Fitting a nanobody to a mixed surface on a ketosteroid isomerase-like protein

This site on a ketosteroid isomerase-like protein from Tumebacillus poses a problem of mixed chemistry. Hydrophobic and aromatic side chains on helices and strands lie close to polar groups and acidic loop residues. A binder has to cover the greasy parts without leaving the polar ones stranded, shut off from water and lacking a partner.

The target sequence is: MNKTLIAELNLFLKRYEDATNSHDFAQVAELIAEDAIYWFTDSSCEGIAAIRAYFDQGWATVKEEVYSIRGVRWIAQSDTVSTCTYEFYWQGYIEGVLCEGGGRGTNVLVKQGGRWQIIHEHLSIEQK

The starting nanobody, 115 residues long, is: QVQLQESGGGLVQAGGSLRLSCAASGSDVSLNRVTWYRQAPGKQREWVATMLSFGRKFYASSVEGRFTLSRDNAKNTVYLQMNSLKPEDTAVYYCNLKEGDTQYWGQGTQVTVSS

Every structure and outcome here is computed, and nothing has been measured at the bench. Residues are numbered sequentially along each chain, not by an antibody scheme.

At the start, the binder's CDR2 loop makes most of the contacts. Its L52, S53 and F54 meet the target helix carrying A53, Y54, Q57 and T61, its R56 and K57 form salt bridges with target E65 and D42 respectively, and its F58 rests on target T61, V62, W90 and I94. From the framework, binder Y37 and W47 meet the stretch around target E95. Mutations are always in the binder, and each mutant is compared with the current lead, initially this design.

How does T50I/R56H/K57H compare with the starting design? Result: it is predicted to outperform it by a wide margin, and becomes the current lead.

Both CDR2 salt bridges disappear. Binder H56 instead packs against target D42 and Y54 and hydrogen bonds to that tyrosine, while binder H57 still leans on D42 and bonds to it through its backbone. Binder I50 grazes target I94 as well as T61, and binder W47 gains a hydrogen bond to the I94 backbone, though binder L52 and F54 lose some packing. Close polar fit may be worth more here than exposed charge pairs, but the mutations share the credit.

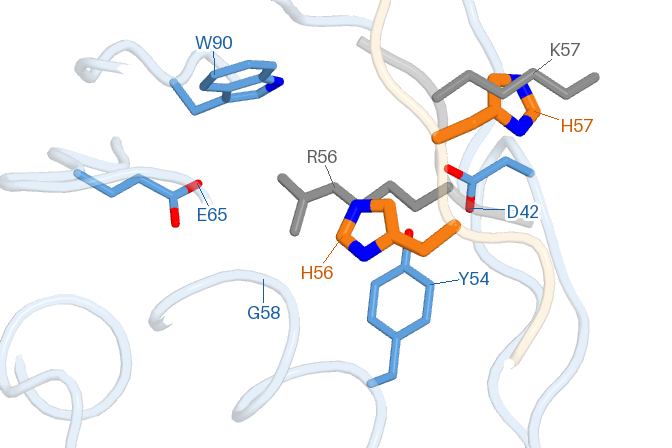
R56H and K57H near target D42, Y54, G58, E65 and W90, with old side chains gray, new ones orange and target residues blue. Here and below, any dashes link polar atoms that lie close in one sampled model; a bond that most other predictions lack is treated as absent in the text.

Is R33H/F54Y/G55D a better binder than the current lead? Result: no, it is predicted to be much poorer.

No reliable pose emerges, so only the old contacts can guide us. In the lead, binder R33 of CDR1 brushes target T61 and E95, binder F54 packs on target A53 and Q57, and binder G55 skims target D42 and S43. An aspartate at 55 could repel D42, and it also sacrifices glycine's backbone freedom.

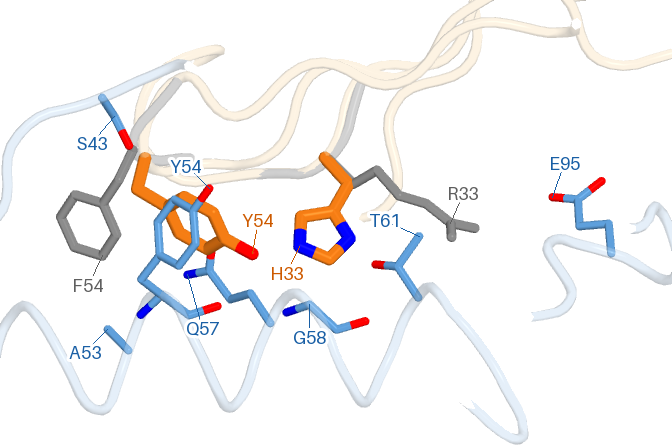
F54Y and R33H overlaid on the lead's pose, with target Y54, Q57, T61 and E95.

Does L31K/S53T/F54I hold onto the target as well as the lead? Result: yes, it is expected to hold on better, and it takes over as lead.

Binder I54 exchanges the phenylalanine's packing on target A53 and Q57 for packing on target Y54, and its backbone bonds to target S43. Binder T53 keeps the hydrogen bond to target Q57 and adds one from its backbone. Position 31, in CDR1, has no lasting contact before or after. A smaller, branched hydrophobe at 54 may let the loop settle more closely.

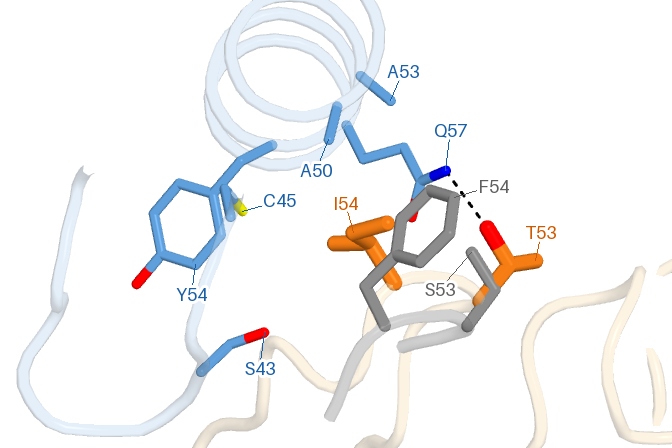
F54I and S53T beside target S43, A53, Y54 and Q57.

What does T53L/I54G/F58H do to the interface? Result: it probably falls far short of the lead.

The complex cannot be modelled with confidence. Leucine removes the hydroxyl next to target Q57, glycine removes the side chain lying on target Y54, and histidine puts a polar ring against target V62, W90 and I94. Any of these could be costly.

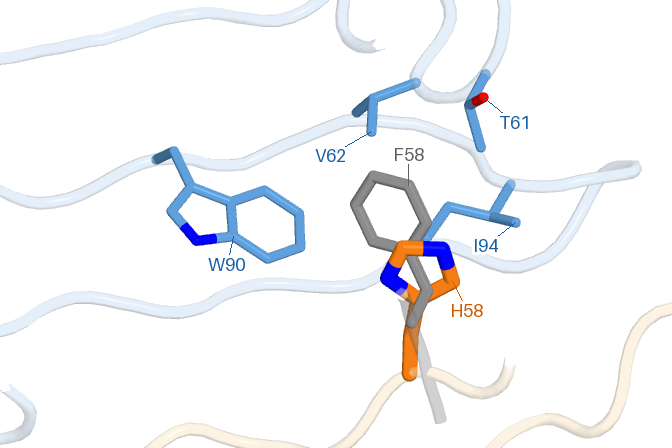
F58H among target T61, V62, W90 and I94.

Would I50N/I54V/F58Y make a stronger binder? Result: no, the prediction is a far weaker one.

Its placement on the target is uncertain. Valine shortens the side chain that meets target Y54, while asparagine and tyrosine both bring polar groups toward target I94. Burying those groups without partners is a plausible penalty.

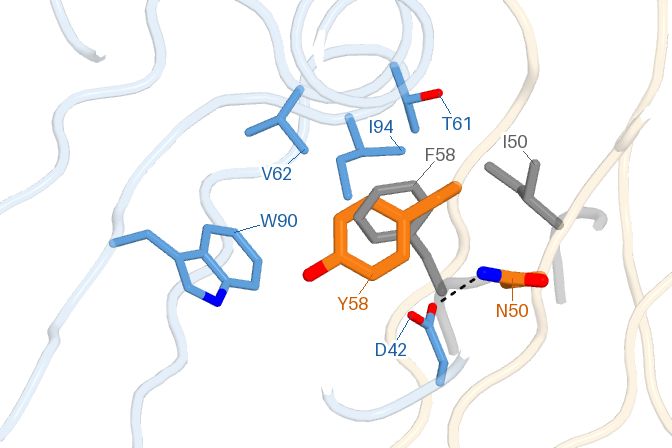
F58Y and I50N with target D42, T61, V62, W90 and I94.

Does I50Y/L52K/F58W keep its grip? Result: no, it is expected to hold on far less well.

There is no dependable pose to inspect. Larger rings at binder 50 and 58 might crowd each other around target T61 and I94, and lysine puts a charge where binder L52 packs on target Q57.

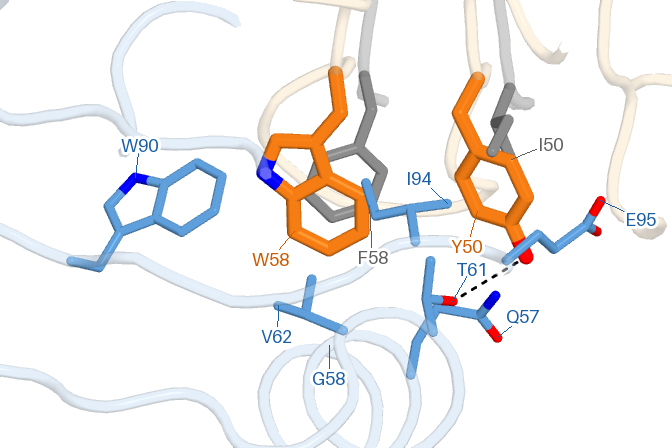
F58W and I50Y with target Q57, T61, V62, W90 and I94.

How does L52A/T53Y measure up? Result: it probably underperforms the lead badly.

The model finds no convincing arrangement. Both original residues engage target Q57, the leucine by packing and the threonine by hydrogen bonding. Alanine offers less surface, and tyrosine carries its hydroxyl much farther from the backbone, so the hold on that glutamine may be lost.

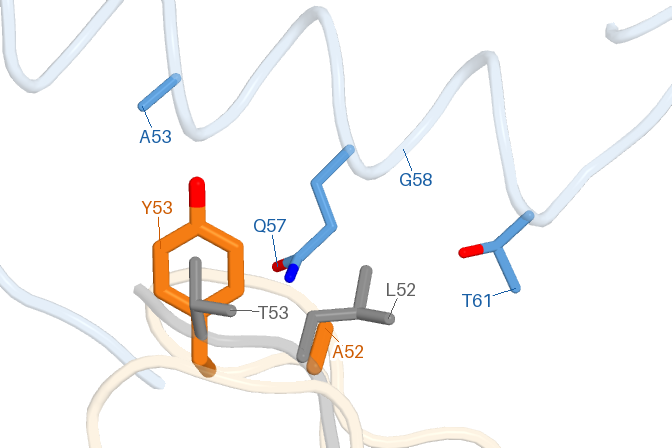
T53Y and L52A beside target A53, Q57, G58 and T61.

Is I54F/H56R, which restores two starting residues, an improvement? Result: no, it is predicted to be a poorer binder.

Binder F54 packs on target A53 but gives up the isoleucine's contacts with target Y54 and S43, and binder T53 loses its backbone bond to target Q57. Binder R56 still packs on target D42 and Y54 and bonds to the tyrosine, though it loses the histidine's hydrogen bond to D42. The loop appears less well seated.

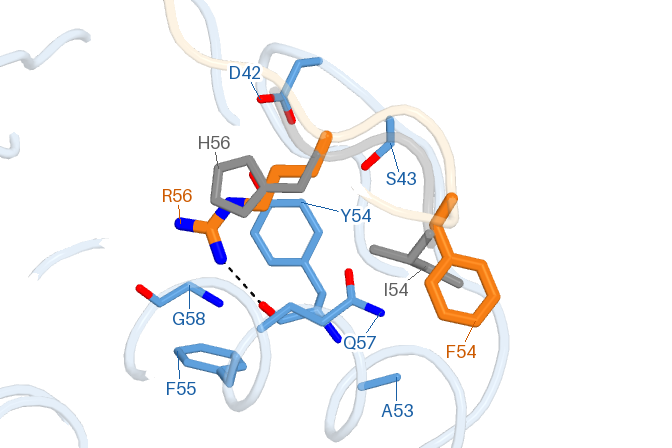
H56R and I54F near target D42, S43, A53, Y54 and Q57.

Does T53S/H57R hold on as well as the lead? Result: yes, and the model expects it to do better, so it becomes the current lead.

Binder S53 bonds to target Q57 just as threonine does. Binder R57 keeps the backbone bond to target D42 and replaces the histidine's packing with a hydrogen bond to the D42 backbone, without forming a salt bridge. Nearby, binder L52 regains target T61, and binder I54 adds packing on target A53 and a backbone bond to Q57. The benefit seems to spread along the loop.

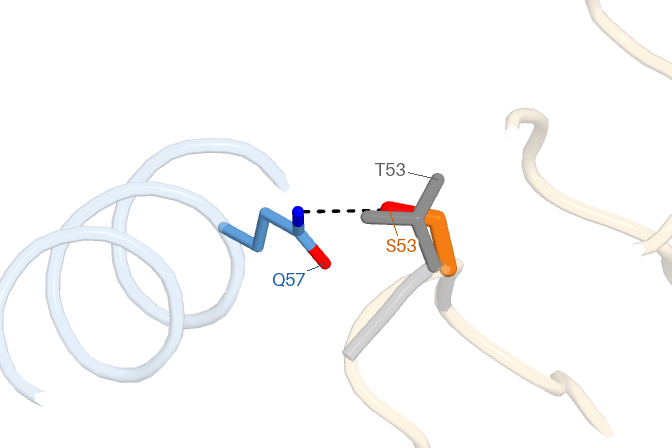
T53S beside target Q57.

How does I50T/I54F/H56R fare against this lead? Result: it is predicted to trail far behind.

Binder T50 no longer reaches the target consistently. Binder R56 recovers the salt bridge to target E65 but loses the packing on D42 and the hydrogen bond to target Y54. Binder F54 reaches target C45 and lets go of Q57. The bonds from binder W47 to target I94 and from binder R57 to D42 also vanish. The salt bridge evidently does not make up for all this.

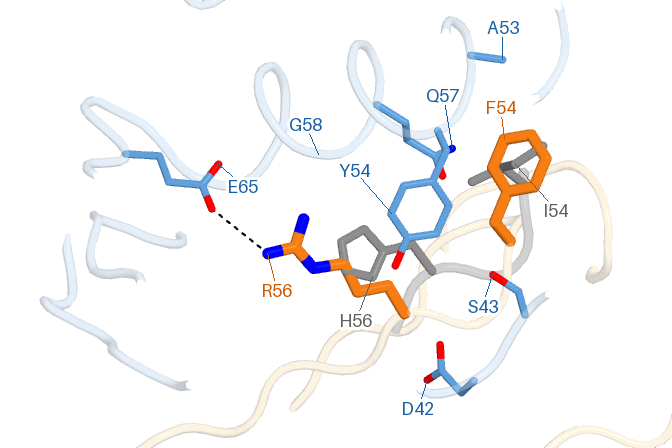
I54F and H56R with target D42, S43, Y54, Q57 and E65.

Is I50G/I54D/R57T the better binder? Result: no, it comes out much poorer in the prediction.

No trustworthy pose is found. Glycine strips away the side chain near target I94, aspartate puts a charge where isoleucine packs on the helix, and threonine lacks arginine's reach beside target D42.

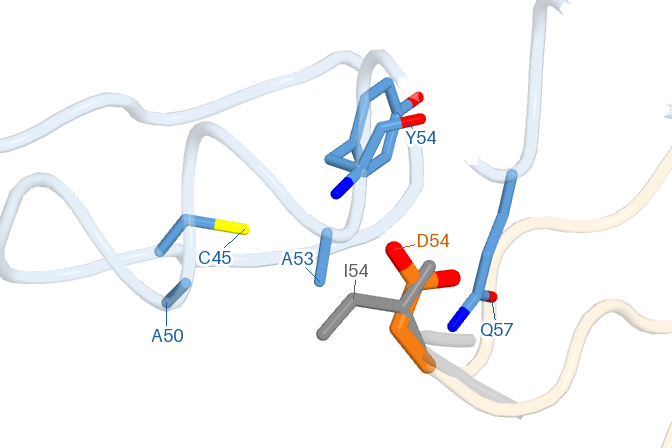
I54D overlaid on the lead's pose, with target C45, A50, A53, Y54 and Q57.

Does I50T/I54L/H56R stay on the target as firmly? Result: no, its modelled hold is far weaker.

Binder L54 preserves the packing on target A53, Y54 and Q57 but drops the backbone bond to S43. Again binder T50 loses touch, binder R56 pairs with target E65, and binder W47 loses its bond to target I94. Binder S53 and R57 also shed hydrogen bonds. A large loss with either leucine or phenylalanine at 54 casts suspicion on the shared I50T/H56R pair.

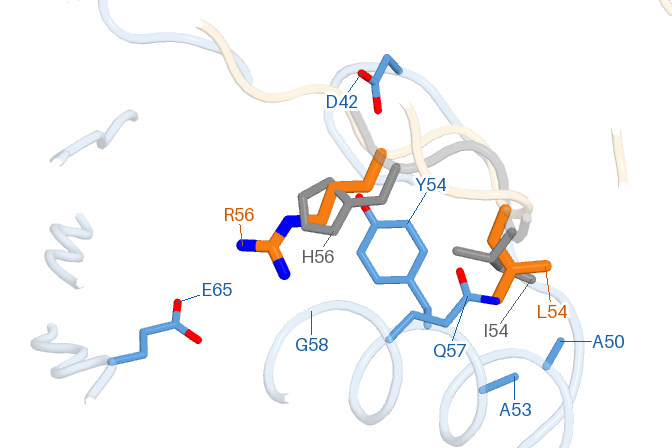
I54L and H56R with target D42, A53, Y54, Q57 and E65.

What is the effect of H56N/R57K? Result: it probably underperforms the lead.

Binder K57 reproduces the arginine's hydrogen bonds with target D42. Binder N56 still bonds to and packs on target Y54, but no longer packs on D42. This suggests some value in a ring that spans both residues, although the lysine may contribute to the loss.

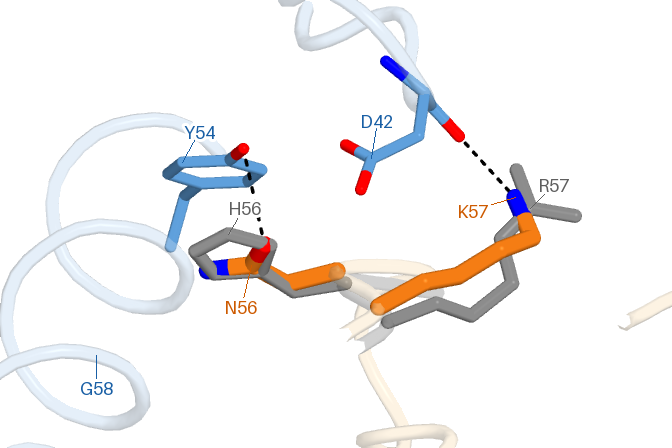
H56N and R57K near target D42, Y54 and G58.

Does R33K/I50T/I54R improve on the lead? Result: no, it is expected to bind much more poorly.

The pose is too uncertain to read. In the lead, binder R33 forms a salt bridge with target E95, which lysine could in principle keep. Threonine reduces the hydrophobic surface near target I94, and arginine brings a long, charged chain to the isoleucine's packing site on the helix.

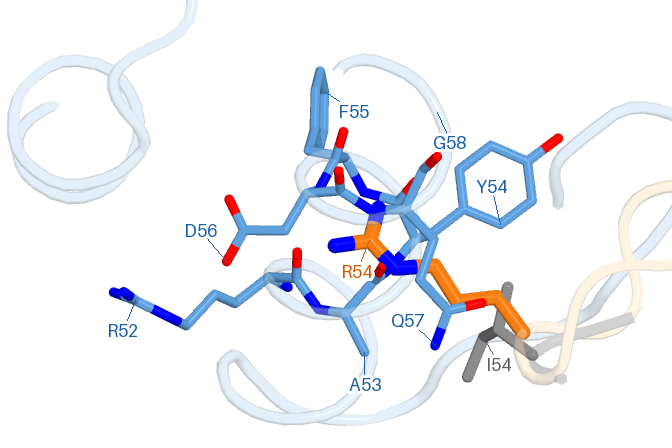
I54R overlaid on the lead's pose, with target A53, Y54, D56 and Q57.

Does S53H/I54L hold on just as well? Result: no, the predicted grip is far weaker.

Binder L54 keeps all of the isoleucine's contacts, and binder H53 still bonds to target Q57, though no longer through its backbone. Binder H56 trades target D42 for Q57 and the backbone of target Y54 and G58. Binder R57 loses its bond to the D42 backbone, and binder Y37 stops packing on target E95. A bulkier residue at 53 may displace the loop, but the contacts do not fully explain so large a drop.

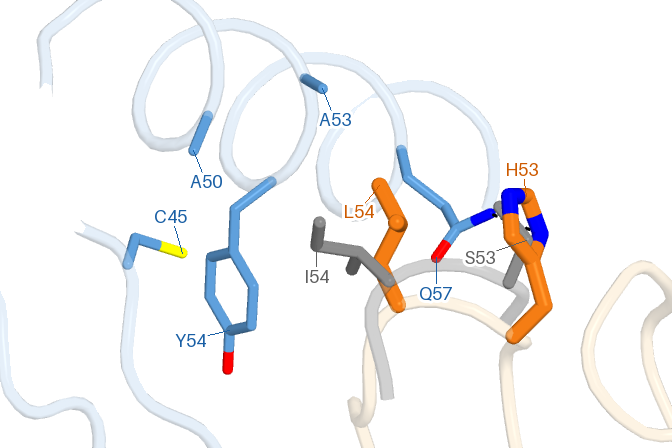
I54L and S53H beside target C45, A50, A53, Y54 and Q57.

How does L52I/I54F/G55A compare with the lead? Result: it probably performs far worse.

The model cannot settle on a binding mode. Isoleucine moves the branch point of the side chain lying on target Q57 and T61, phenylalanine adds bulk against the helix, and alanine restricts the backbone near target D42 and S43. Together they may distort the loop.

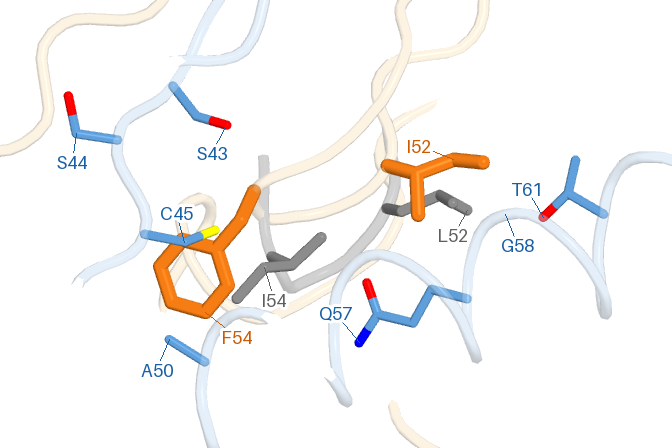
I54F and L52I with target S43, C45, Q57 and T61.

The best design overall is the lead established by T53S/H57R. It differs from the start by L31K/T50I/F54I/R56H/K57R, has a confidently modelled interface and is predicted to bind far better.

Its sequence is: QVQLQESGGGLVQAGGSLRLSCAASGSDVSKNRVTWYRQAPGKQREWVAIMLSIGHRFYASSVEGRFTLSRDNAKNTVYLQMNSLKPEDTAVYYCNLKEGDTQYWGQGTQVTVSS

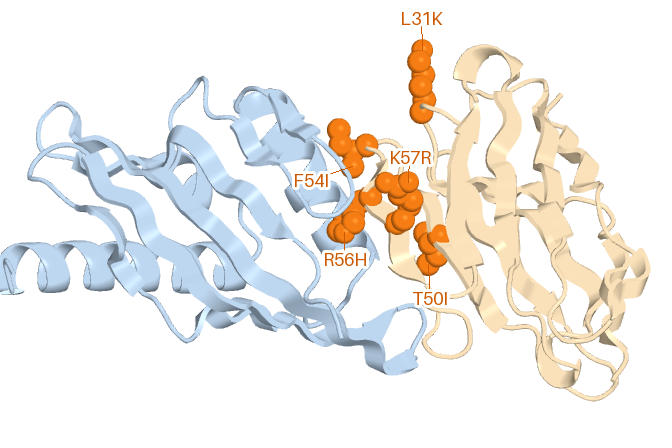
The final complex, with the target pale blue, the binder pale orange and the side chains that differ from the start as orange spheres.

So what does this target want? The predictions favor a closely seated CDR2 loop: leucine at binder 52 against target Q57 and T61, a small hydroxyl side chain at 53 for Q57, and isoleucine at 54 on the helix, with its backbone bonded to target S43 and Q57. They favor histidine at binder 56, spanning target D42 and Y54, and arginine at 57, hydrogen bonded to D42. Binder I50 and F58 supply hydrophobic surface near target I94, while binder R33, Y37 and W47 engage the region around target E95.

The same predictions argue against bulk at binder 53, charge at 54, replacing the glycine at 55, polar or larger residues at 50 and 58, and giving up the histidine at 56 for a salt bridge to target E65. Every mutation was tried alongside others, so these preferences are inferences from combinations, and together they point to snug packing and well-placed hydrogen bonds.